Mutating a minibinder against a NUDIX hydrolase

The target is a NUDIX hydrolase from Deinococci: MREVIFDGRIVRLVVLDGKWEVVEHADAVGVLVARGRQVLGVRQPRVAIGRDSWEVPAGLVDPDEDPLRAAAREMAEEAQLGGRFELIARFYTSPGFTDEETYLYELHEAAPVDGTPEADEELTLEWRDALEAWEAIKDGRLATSSVTAVALRHVLAREGVAP

The starting binder is: GLRFTEREQRNLARLQRQLQYSIQYFARSEASGSPYVPFNRREVRKATKRVDRYLARVRRRNAEDAARNQ

All structures and outcomes here come from computational predictions of the binding interface, not from measurements.

1. True or false: mutating binder Glu43 to Asn weakens predicted binding relative to the starting design? False; it strengthens it. This helix 2 position gives up a salt bridge with target Arg9, now only grazing it, while binder Lys46 gains bridges to target Glu74 and Glu78. Removing a nearby negative charge may free the lysine to pair with them. This design becomes the incumbent, on which further mutations are made.

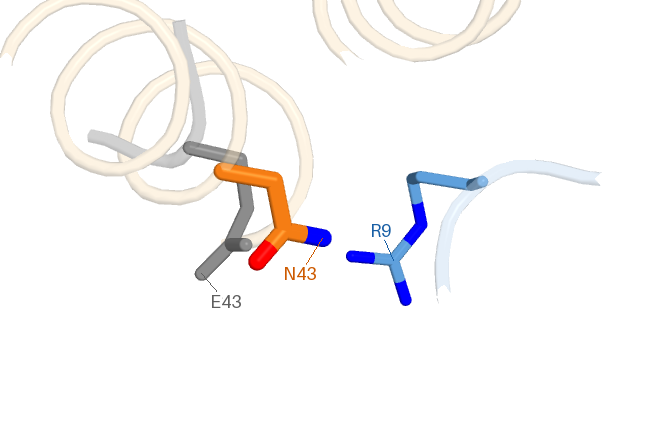
Glu43 to Asn beside target Arg9, with the old side chain gray, the new one orange and the target blue. The close-ups each come from a single predicted structure, whose polar contacts are dashed; some don't hold up in repeat predictions, and the text doesn't count them.

2. How does binder Gln9 to Arg change predicted binding? It leaves it about as is. Neither side chain makes a lasting target contact from this spot on helix 1, so the added charge apparently finds no partner. The incumbent stays.

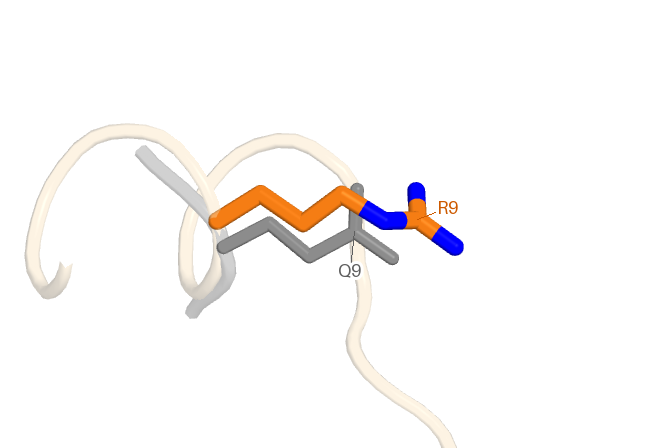
Gln9 to Arg, with no target residue near enough to draw.

3. Can binder Tyr25 to Glu, together with Arg45 to Tyr, be regarded as beneficial? No, the pair is predicted to be inconsequential. On helix 1, position 25 stops resting against target Arg9. On helix 2, position 45 trades a salt bridge with target Asp120 for packing against target Glu118. Binder Tyr21, Arg42 and Lys46 also lose polar contacts, so the contacts do not explain the even result. Neither mutation is kept.

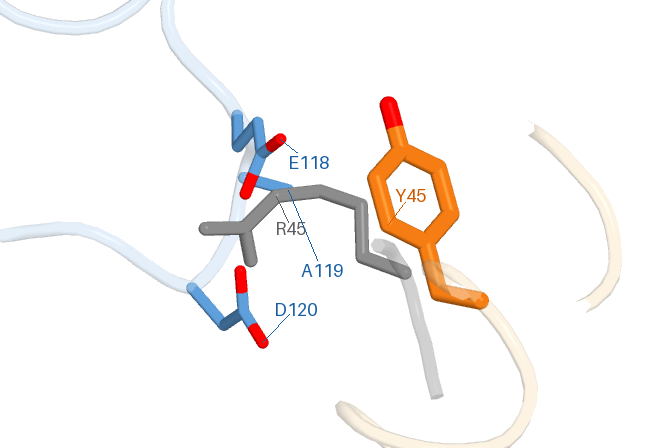
Arg45 to Tyr beside target Glu118, Ala119 and Asp120.

4. Does the binder hold the target more tightly with Gln18 to Arg? Seemingly not; its modelled grip loosens. This helix 1 position still lies against target Arg9 and adds a hydrogen bond to its backbone. Binder Arg50 gains a salt bridge to target Asp62, but binder Arg14 loses its bridge to target Asp7. That loss, or crowded positive charges, may outweigh the gains. Gln18 stays.

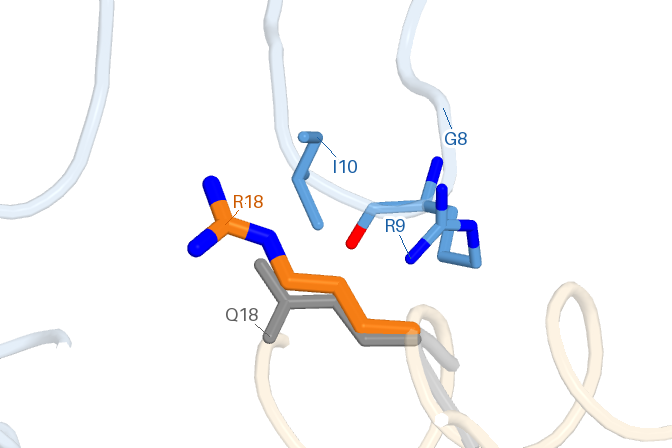
Gln18 to Arg beside target Gly8, Arg9 and Ile10.

5. True or false: with Thr48 to Ser, the binder is expected to bind less tightly than the incumbent? False; predicted binding is roughly equal. The mutation removes a methyl group from a helix 2 position that has no consistent target contact before or after. It is not retained.

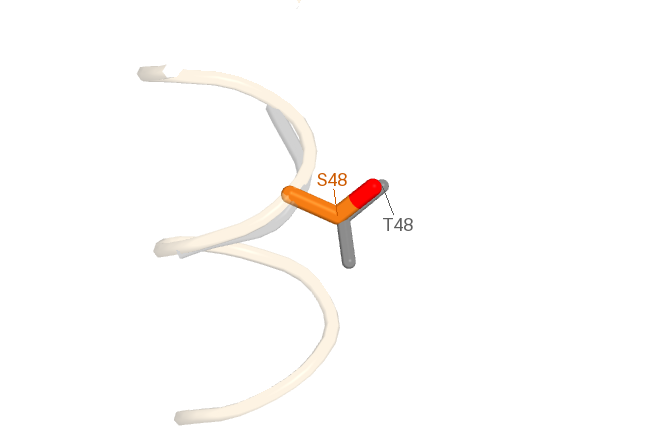
Thr48 to Ser, with no target residue within drawing range.

6. Briefly, what does binder Pro38 to Ser do to computed binding? It makes little difference. Early in helix 2, a glancing contact with target Glu121 gives way to one with target Asp120. Binder Arg42 switches its salt bridge from target Glu78 to Glu121 and leaves target Leu123, while binder Lys46 loses target Glu74. The new bridge may partly offset the losses. Pro38 stays.

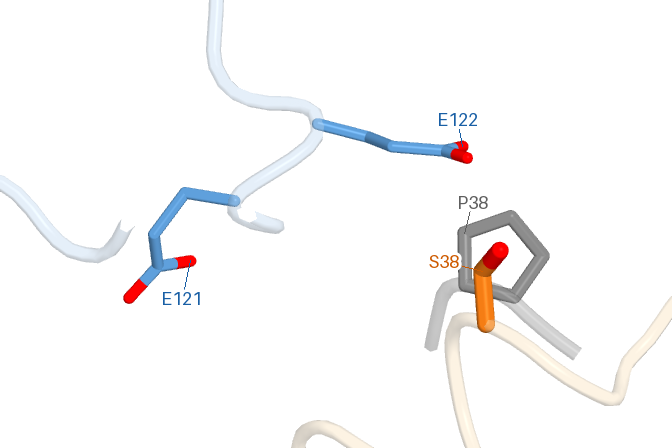
Pro38 to Ser beside target Glu121 and Glu122.

7. Can binder Arg53 to Lys be considered helpful for engaging the target? No, it is predicted to be severely detrimental. From helix 2, arginine bridges target Asp62 and Glu77 and lies against target Arg73 despite their like charges. With lysine, the binder cannot be placed reliably. Charge alone seems insufficient, perhaps because arginine's broad, flat guanidinium group spans both acids. The incumbent stands.

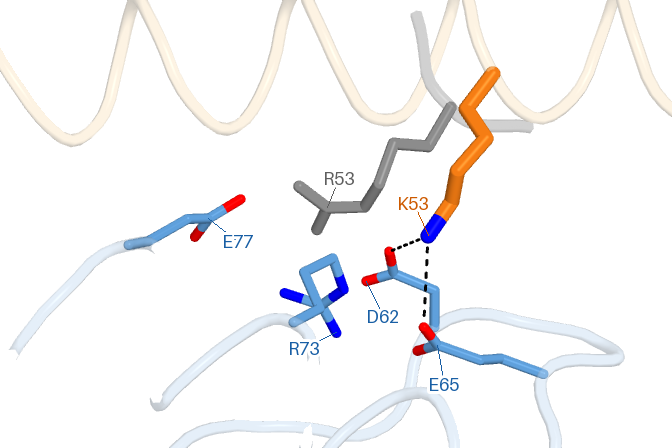
Arg53 to Lys beside target Asp62, Glu65, Arg73 and Glu77.

8. Does the binder grip more tightly with Tyr21 to Phe and Arg53 to Gly? Seemingly not; predicted binding is far weaker, and no trustworthy bound arrangement emerges. On helix 1, phenylalanine lacks the hydroxyl that bonds to the backbone of target Asp7. Glycine removes the side chain bridging target Asp62 and Glu77 and may destabilize helix 2. Design 7 makes the loss of Arg53 the likelier cause, though neither mutation is isolated. Both are dropped.

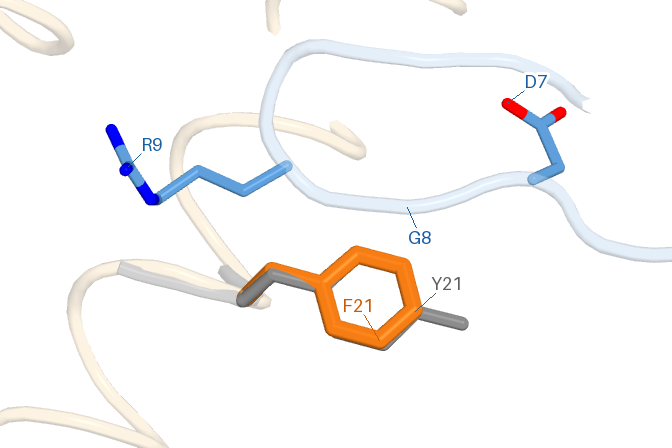
Tyr21 to Phe beside target Asp7, Gly8 and Arg9.

9. True or false: binder Asn11 to Gln plus Arg14 to Lys lowers predicted affinity? True, it does. On helix 1, position 11 keeps its contact with target Pro63, but position 14 loses its salt bridge to target Asp7 and now only brushes target Arg12. Lysine's shorter reach may be responsible, though the mutations come together. New contacts from binder Arg41 and Arg42 apparently fail to compensate, and the incumbent stays.

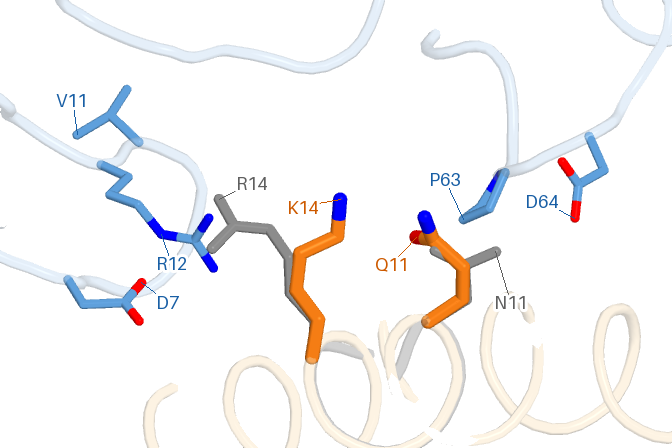
Arg14 to Lys and Asn11 to Gln beside target Asp7, Arg12, Pro63 and Asp64.

10. In short, how do binder Arg17 to His and Tyr21 to Leu change modelled binding? They boost it. On helix 1, His17 replaces a salt bridge to target Asp7 with a hydrogen bond to that residue's backbone. Position 21 gives up its own bond to that backbone but still covers target Gly8 and Arg9. Histidine, mostly neutral, may relieve repulsion from target Arg12, although neither mutation can be credited alone. Both enter the new incumbent.

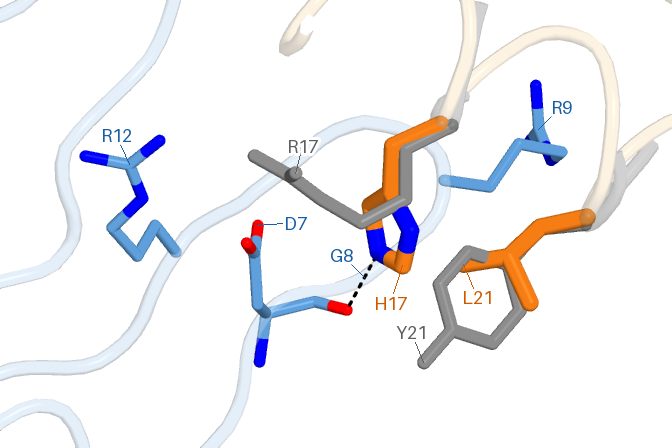
Tyr21 to Leu and Arg17 to His beside target Asp7, Gly8, Arg9 and Arg12.

11. Can binder Gln9 to Arg be called beneficial in this incumbent? No, its computed effect is negligible. Position 9 again stays out of regular contact with the target. A salt bridge appears between binder Lys49 and target Glu121 without evident benefit, and Gln9 remains.

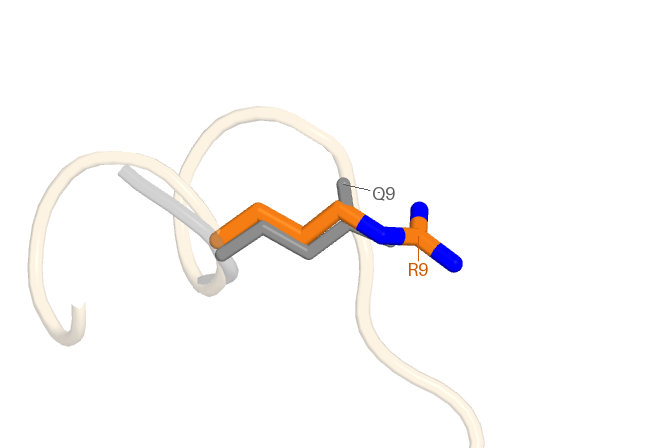
Gln9 to Arg, with no target residue close enough to show.

12. Does the binder hold on more firmly with Phe39 to Leu? Seemingly yes, as modelled. On helix 2, phenylalanine presses against target Pro45 and Glu122, whereas leucine only skims target Val47 and Glu122. Meanwhile, binder Arg42 settles against target Leu123, and binder Asn43 against target Arg9. The smaller side chain may let its neighbors seat better. This design becomes the incumbent.

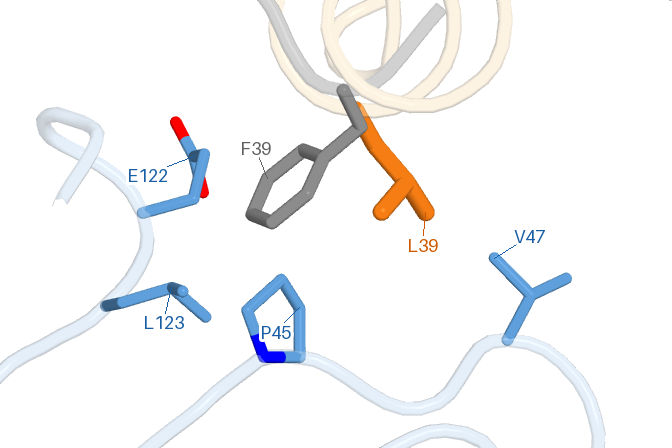
Phe39 to Leu beside target Pro45, Val47, Glu122 and Leu123.

13. True or false: binder Arg50 to Asp weakens predicted binding? True, and by a large margin. This helix 2 arginine only grazes target Leu60 and Asp62, but aspartate puts a negative charge beside the latter, making repulsion a likely cause. Binder Lys46 also loses its bridge to target Glu78, and binder Ser22 its contact with target Arg9. Arg50 stays.

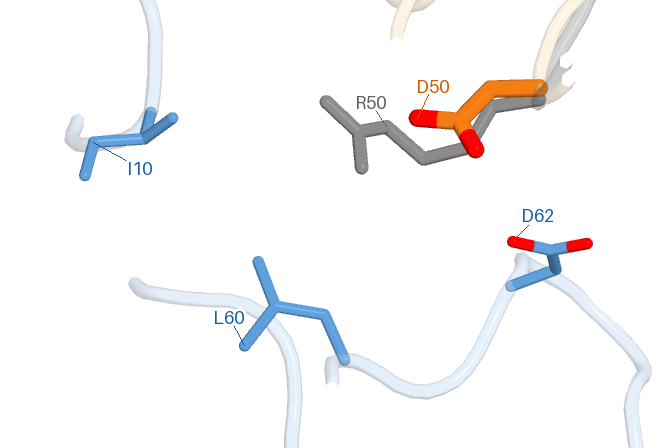
Arg50 to Asp beside target Ile10, Leu60 and Asp62.

14. Put simply, how do binder Arg45 to Gln and Lys46 to His affect expected binding? They erode it. These helix 2 positions lose salt bridges to target Asp120, Glu74 and Glu78. His46 instead hydrogen-bonds to target Glu121, and binder Arg42 shifts there from target Glu78 and Leu123. This acidic patch probably favors positive charge, though each mutation's share is unknown. Neither is kept.

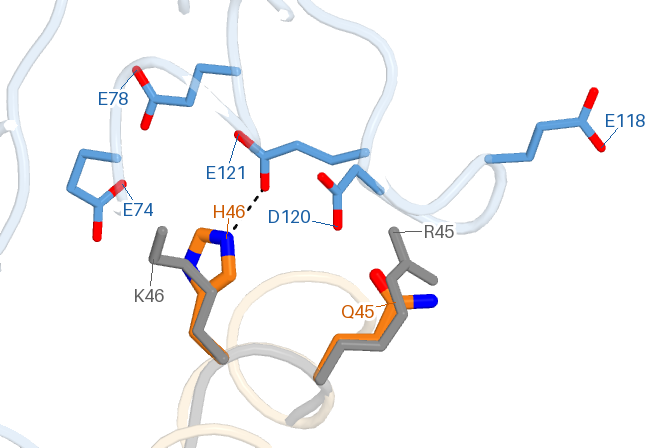
Lys46 to His and Arg45 to Gln beside target Glu74, Glu78, Asp120 and Glu121.

15. Can binder Leu39 to Val be counted as a benefit? No, predicted binding hardly changes. Valine nestles against target Pro45 in place of leucine's faint contacts with target Val47 and Glu122. Phenylalanine also meets target Pro45, so modest size may matter more here than the particular contact. Leu39 stays.

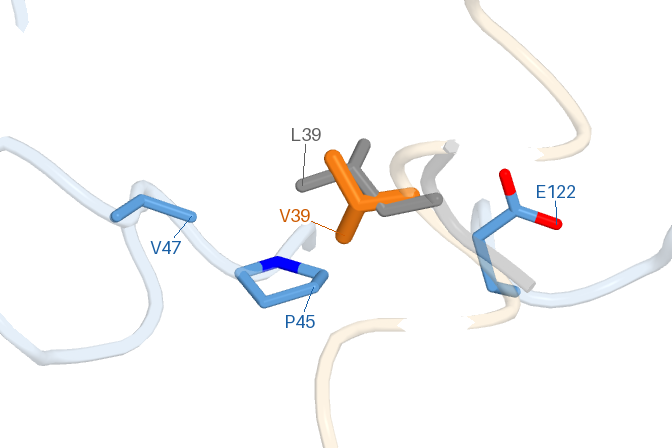
Leu39 to Val beside target Pro45, Val47 and Glu122.

16. Does Asn62 to Thr tighten the binder's hold? Seemingly not; its computed grip stays similar. Late in helix 2, neither residue keeps up a contact with the target, which probably explains the indifference. The incumbent is unchanged.

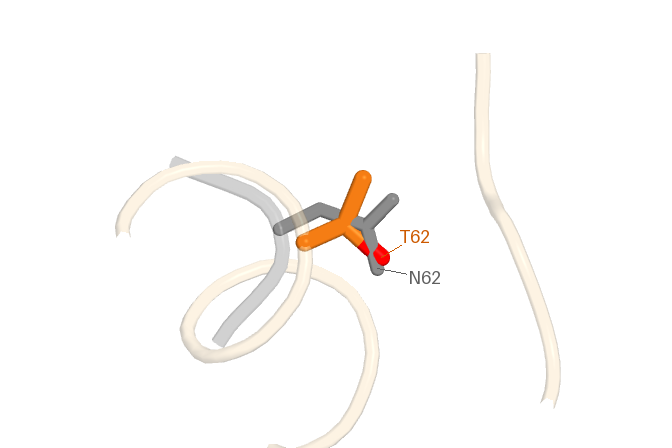
Asn62 to Thr, with no target residue near enough to appear.

17. True or false: binder Leu15 to His gives weaker predicted binding than the incumbent? True. Both side chains meet target Pro63 from helix 1, but polar histidine may suit that nonpolar ring less well and disturb its neighbors. Binder Tyr54 loses its packing against target Pro63 and its hydrogen bond to target Asp64, and binder Arg53 loses its bridge to target Glu77. Leu15 stays.

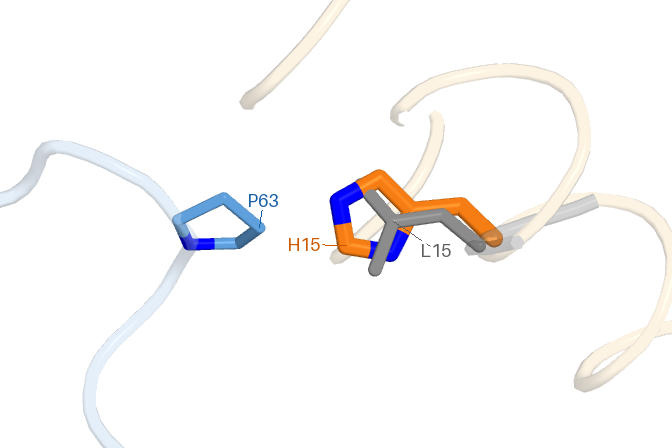
Leu15 to His beside target Pro63.

The best overall is design 12, which carries Arg17 to His, Tyr21 to Leu, Phe39 to Leu and Glu43 to Asn. Its interface is modelled with confidence, and it is predicted to bind far better than the starting design.

Its sequence is: GLRFTEREQRNLARLQHQLQLSIQYFARSEASGSPYVPLNRRNVRKATKRVDRYLARVRRRNAEDAARNQ

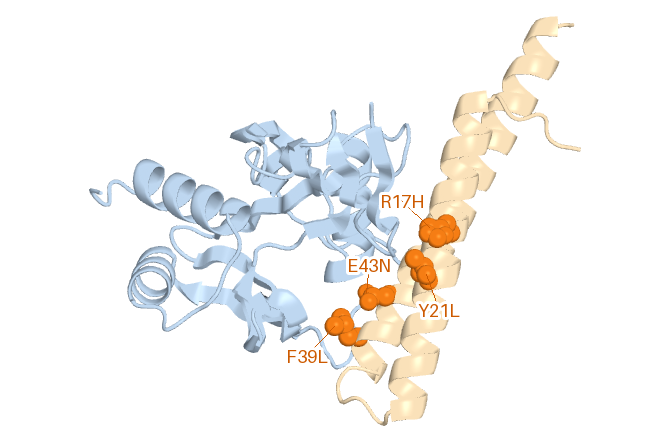
The final complex, with the target pale blue, the binder pale orange and the side chains that differ from the start as orange spheres.

Against this target, the predictions favor a positively charged face on binder helix 2. Arg53 pairs with target Asp62 and Glu77, and even lysine is a poor substitute. Binder Arg42, Arg45, Lys46 and Lys49 together meet target Glu74, Glu78, Glu118 and Asp120. Acidic residues are disfavored at binder positions 43 and especially 50, while position 39 prefers leucine or valine to phenylalanine.

Around target Pro63 and Asp64, the favored arrangement has nonpolar Leu15 and aromatic Tyr54 on the binder, with polar contacts from its Arg7, Asn11 and Arg57. Along target Asp7 to Arg9, it combines binder Arg14, which bridges the aspartate, with largely uncharged His17, Gln18 and Leu21. The predictions argue against histidine at binder position 15, arginine at 18, the Gln11 and Lys14 pair, and removing the charges at 45 and 46 together. The mutations tried away from the interface, at binder positions 9, 48 and 62, offer no predicted gain.